Engineer: The target is a polyketide cyclase from Agromyces: MRSTGSRLVAAPAAAVRSVLLSPTTLPEWNPAFVALGGAGAAVVGDEHPLTVLGGLRGVFTYTAVQPARVEMEWQVPGLAEWCAWQLEDTPEGTLVVHEVERRGALAVVLGGGTAALPGLRLQRLADVINRRGAGGGPEIEIHT
The starting nanobody, numbered sequentially along its chain, is: EVQLVESGGGLVQAGGSLRLSCVASGIIDSNYWMAWYRQPPGNERDWVATIRNDRRYYADSVKGRFTVSRDNAKNTLYLQMNSLEPEDTATYYCWDNRNKIWGQGTLVTVSS

Analyst: All structures and binding changes here are computed predictions, not observations.

Engineer: Does the first round, Y to G at binder position 32 with R to Y at position 56, hold the target more firmly?

Analyst: No, far less firmly, by prediction. Binder Y32 only grazes target P91, while binder R56 lies against target G136 and G137 and hydrogen-bonds to the backbone of G137 and P138. The mutant cannot be placed reliably, and either mutation could be responsible.

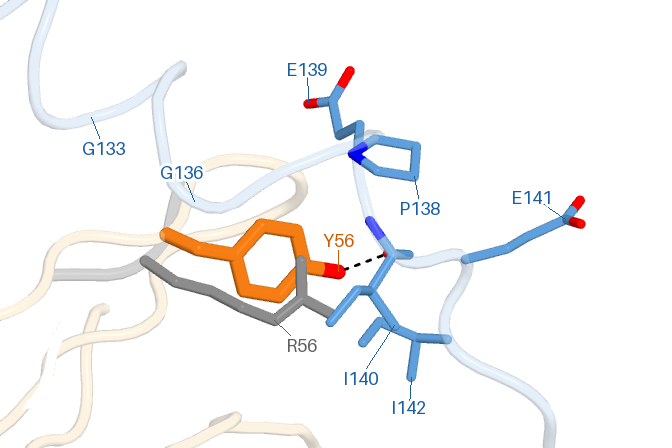
R to Y at position 56, old side chain gray and new orange, with target residues including G136 and P138 in blue. In every panel, a dashed line is a polar contact in that particular model; the text counts only contacts that most of the models share.

Engineer: Can I order R to S at position 56 with N to R at position 99 without losing binding?

Analyst: Yes, predicted binding holds steady. Binder S56 merely brushes target R132 and G133, and position 99 makes no lasting contact either way. Arginine's contacts at 56 seem dispensable, but without a gain, the starting sequence remains the working design.

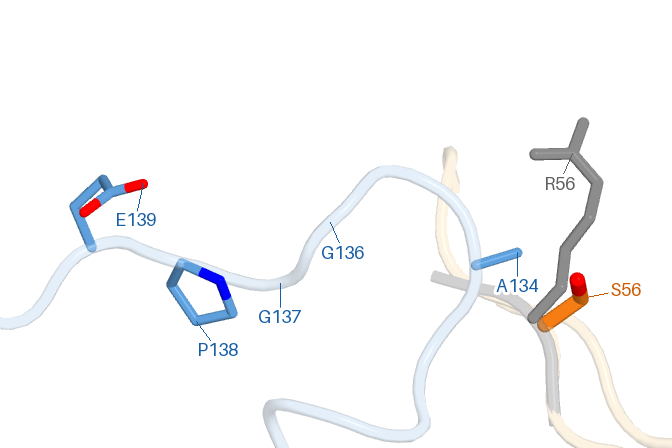
R to S at position 56, with target G136, G137 and P138.

Engineer: Does W to G at position 33 with D to N at position 54 improve binding, or is it a liability?

Analyst: It's a major predicted liability, with no dependable pose. Binder W33 covers target A10, A11 and P12 and hydrogen-bonds to the P91 backbone, whereas binder D54 only skims target G133 and G136. Losing the large ring is the likelier cause, though the pair doesn't isolate it.

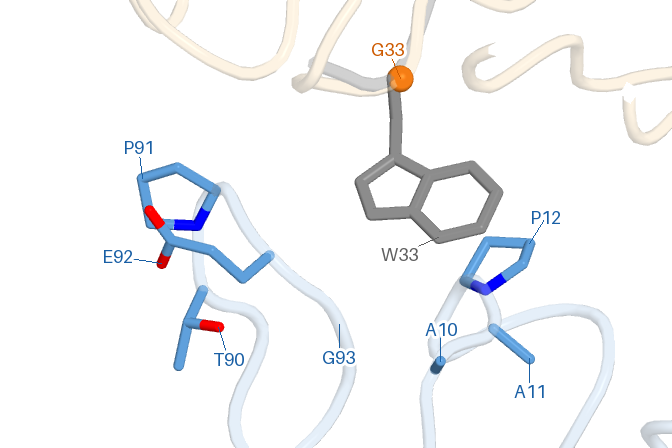
W to G at position 33, laid onto the earlier pose, with target A10, A11, P12 and P91.

Engineer: I'm curious whether Y to V at position 32 with N to Y at position 97 gives a firmer hold.

Analyst: No, the modelled hold is weaker. Binder N97 lightly touches target D89, T90 and P91, and binder Y32 is similarly peripheral. The mutant's placement is uncertain, and these faint contacts don't explain the loss.

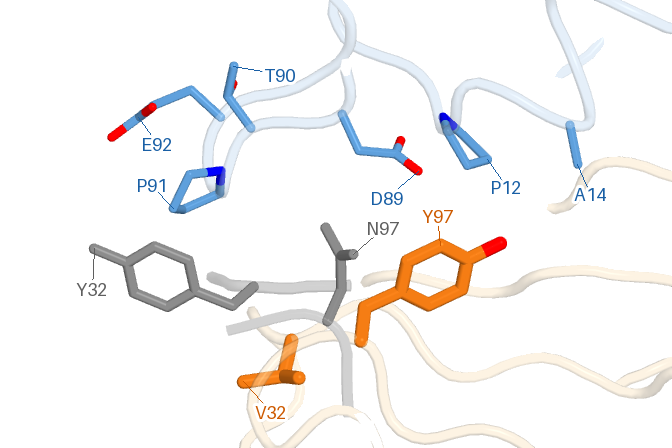
N to Y at position 97 and Y to V at position 32, with target D89, T90 and P91.

Engineer: Is Y to R at position 32, alone, safe to order?

Analyst: No, binding is expected to drop, and no reliable pose emerges. Every replacement of binder Y32 has now accompanied a loss. Its glancing contact with target P91 hardly accounts for that; perhaps the ring supports the CDR1 loop that presents W33.

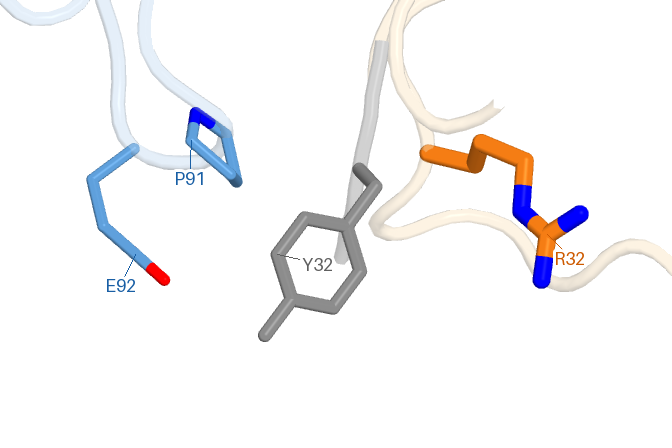
Y to R at position 32, with target P91 and E92.

Engineer: Does Y to L at position 57 help or hurt?

Analyst: It hurts predicted binding badly. Binder Y57, in CDR2, nestles among target A11, P12, A15, I129 and G133 and hydrogen-bonds to the A10 backbone. Leucine gives no trustworthy pose, suggesting that this patch of mostly small residues needs a broad ring, beyond mere hydrophobicity.

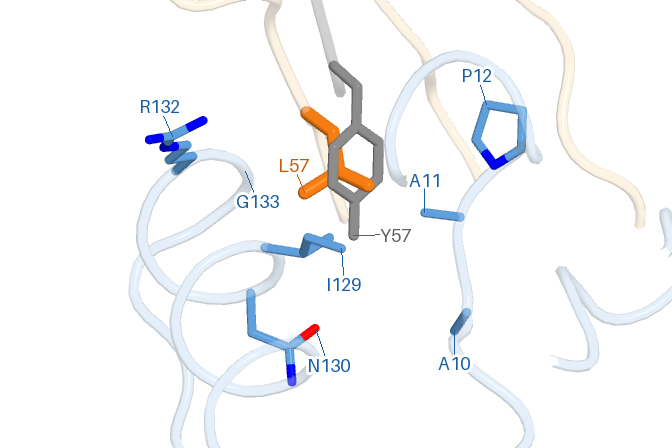
Y to L at position 57, with target A10, A11, P12 and I129.

Engineer: Would D to E at position 54, together with Y to L at position 57, bind more firmly than the working design?

Analyst: No, much less firmly in the model, again without a settled pose. Lengthening binder D54, which scarcely reaches target G133 and G136, doesn't compensate for the missing ring. We keep the starting sequence.

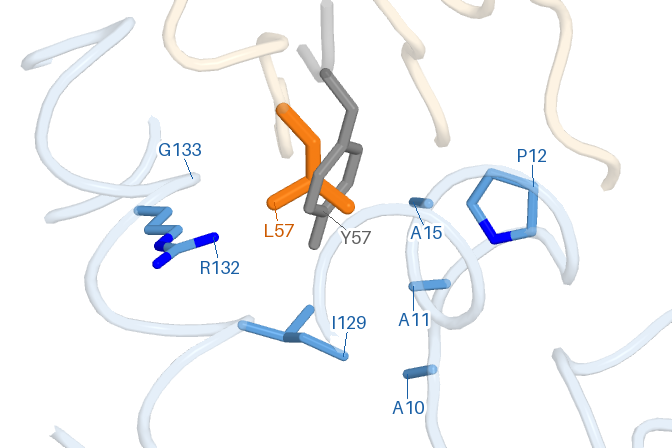
Y to L at position 57, with target A11, P12, A15 and G133.

Engineer: Can I order Y to F at position 57 with N to R at position 97 without worry?

Analyst: Yes, predicted binding improves greatly, and this becomes the working design. Binder F57 loses the bond to target A10 and the I129 contact but retains A11, P12, A15 and G133. In CDR3, R97 forms a salt bridge with target D89 and hydrogen-bonds to the backbone of T90 and G93. Binder W33 and R52 also engage target E92, while binder R56 trades its packing for a backbone bond with target G133. Arginine's reach and charge plausibly drive the gain, but neither mutation is tested alone.

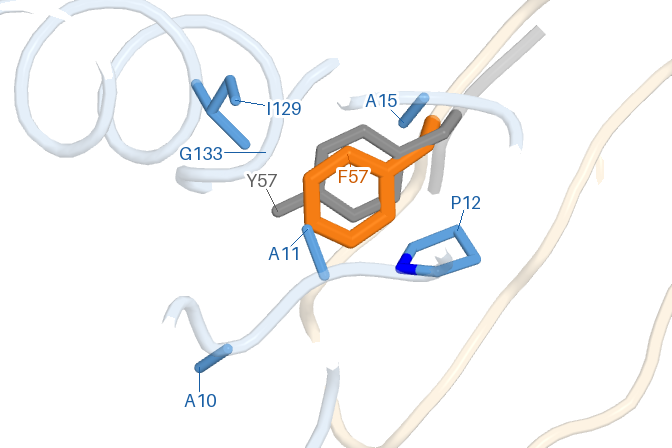
Y to F at position 57, with target A11, P12, A15 and G133.

Engineer: Is F to W at position 57 an improvement or a liability?

Analyst: A predicted improvement, so W57 joins the working design. It meets the same four target residues, perhaps covering them more fully with its larger ring. The pose shifts: binder R56's backbone bond moves from target G133 to A134, binder W33 leaves target A10, and binder R55 loses one hydrogen bond to target N130.

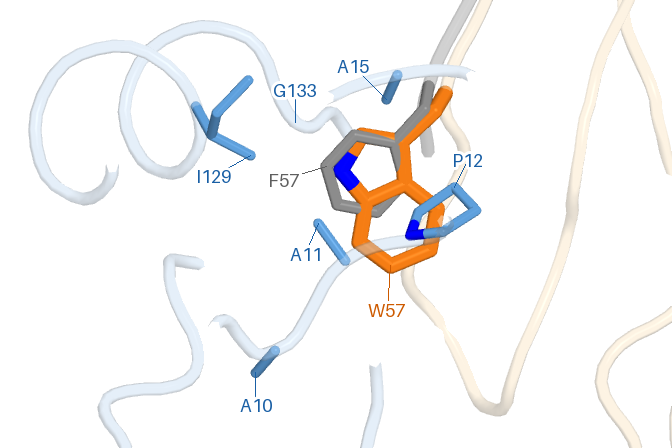
F to W at position 57, with target A11, P12, A15 and G133.

Engineer: I wonder whether R to L at position 52 with R to E at position 56 tightens binding.

Analyst: No, computed binding is far weaker, with no credible pose. In the working design, R52 just brushes target P91 and E92, and binder R56 bonds through its backbone. Removing two positive charges and adding a negative one may be unfavorable near target E92 and E139.

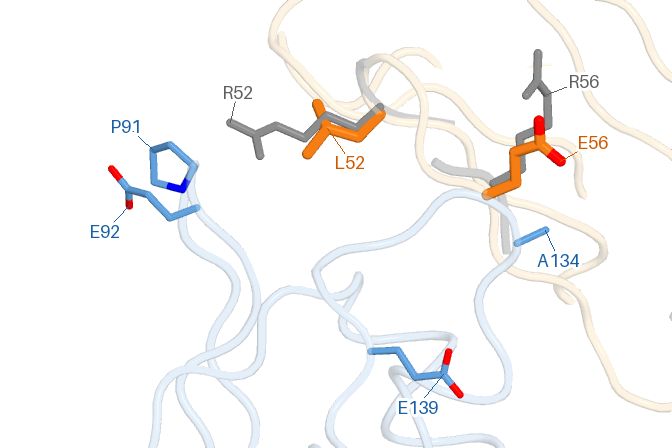
R to E at position 56 and R to L at position 52, with target P91, E92, A134 and E139.

Engineer: Could I order R to A at position 52 with R to Y at position 97 and keep binding?

Analyst: No, predicted binding drops. Binder Y97 rests against target P12 and D89 but lacks arginine's salt bridge and backbone bonds, and binder A52 makes no stable contact. The pose shifts, breaking the bridge between binder D60 and target R132. This fits R97 mattering, though position 52 may contribute.

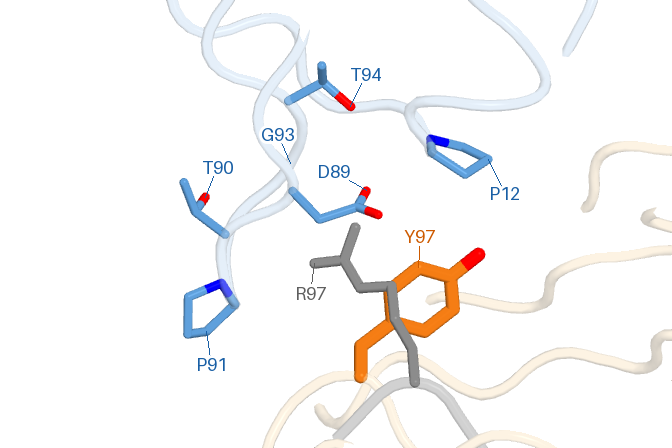
R to Y at position 97, with target P12, D89, T90 and G93.

Engineer: Does T to K at position 50 with N to R at position 53 help binding or harm it?

Analyst: The predicted harm is large, and the pose becomes uncertain. Binder T50 sits against target P12, while binder N53 has no steady partner. A long, charged lysine may not fit against that proline.

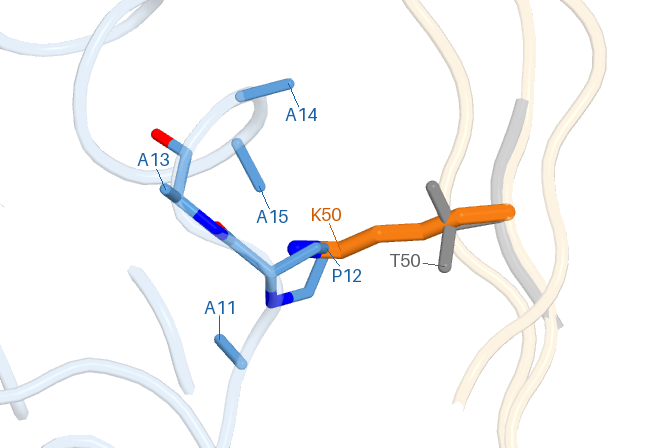
T to K at position 50, laid onto the earlier pose, with target P12, A14 and A15.

Engineer: Does N to S at position 31 with R to S at position 56 leave the target more firmly bound?

Analyst: Yes, more firmly by prediction, and both enter the working design. Binder position 31 has no lasting contact before or after, and S56 keeps the backbone bond to target A134, which needs no arginine side chain. The contacts don't explain the gain.

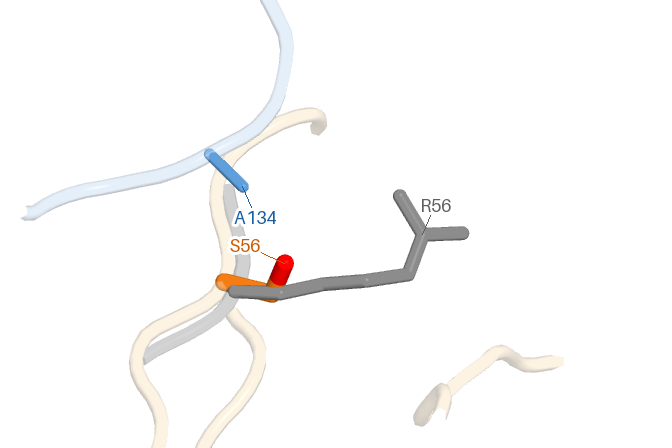
R to S at position 56, with target A134.

Engineer: Can I safely order N to R at position 53 alone?

Analyst: Yes, binding is expected to stay level, so the working design is unchanged. Binder R53 only grazes target E92. That points toward K50 as the problem in the earlier pair, although the background now differs.

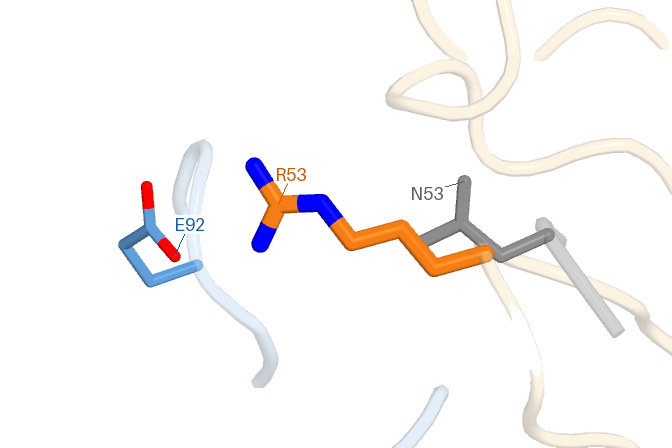
N to R at position 53, with target E92.

Engineer: Does R to Y at position 55 improve binding, or is it a liability?

Analyst: It's a predicted liability. Binder R55 hydrogen-bonds to the target's N130 backbone and runs along G133, G135 and G136; tyrosine lies on G133 and A134 without that bond. The bridge from binder D60 to target R132 also goes, and new hydrogen bonds from binder S56 and W57 apparently don't compensate.

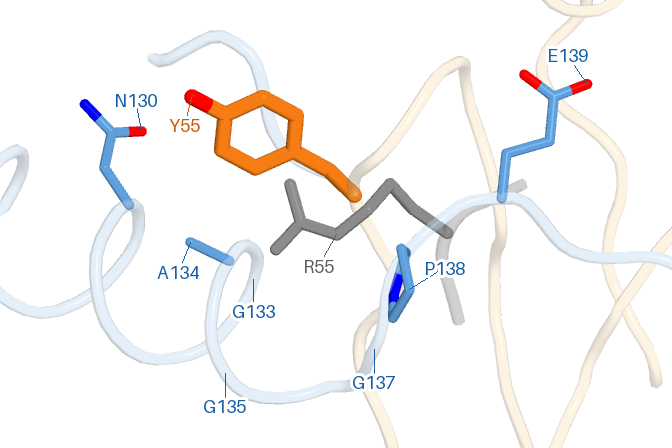
R to Y at position 55, with target N130, G133, A134 and G135.

Engineer: Which design comes out best, and what does this target want?

Analyst: The best carries N to S at position 31, R to S at position 56, Y to W at position 57 and N to R at position 97. It has a confidently modelled interface and far better predicted binding than the start: EVQLVESGGGLVQAGGSLRLSCVASGIIDSSYWMAWYRQPPGNERDWVATIRNDRSWYADSVKGRFTVSRDNAKNTLYLQMNSLEPEDTATYYCWDRRNKIWGQGTLVTVSS

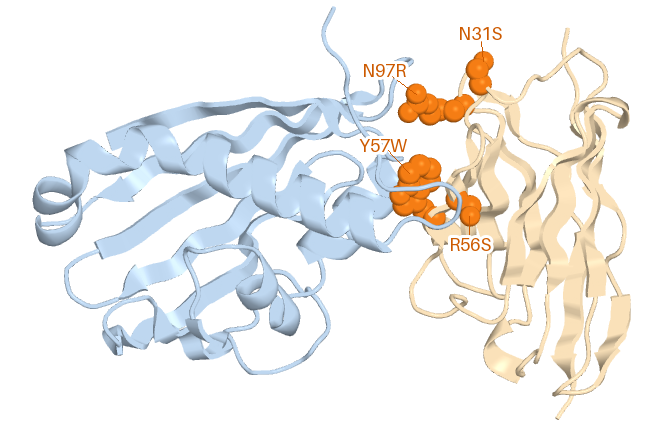
The final complex, target pale blue and binder pale orange, with side chains that differ from the start as orange spheres.

Analyst: The predictions favor broad aromatic rings over the target's A11, P12, A14 and A15 patch: binder W33, W47 and W57, with compact T50 alongside. They favor arginine at binder position 97, facing target D89 and the neighboring backbone, and at 55, reaching target N130. Binder D60 pairs with target R132, and serine suffices for the backbone bond at binder position 56.

They disfavor leucine at 57, tyrosine at 55 and replacing binder Y32. On evidence from paired mutations only, they also caution against glycine at 33, lysine at 50, tyrosine at 97 and removing binder R52.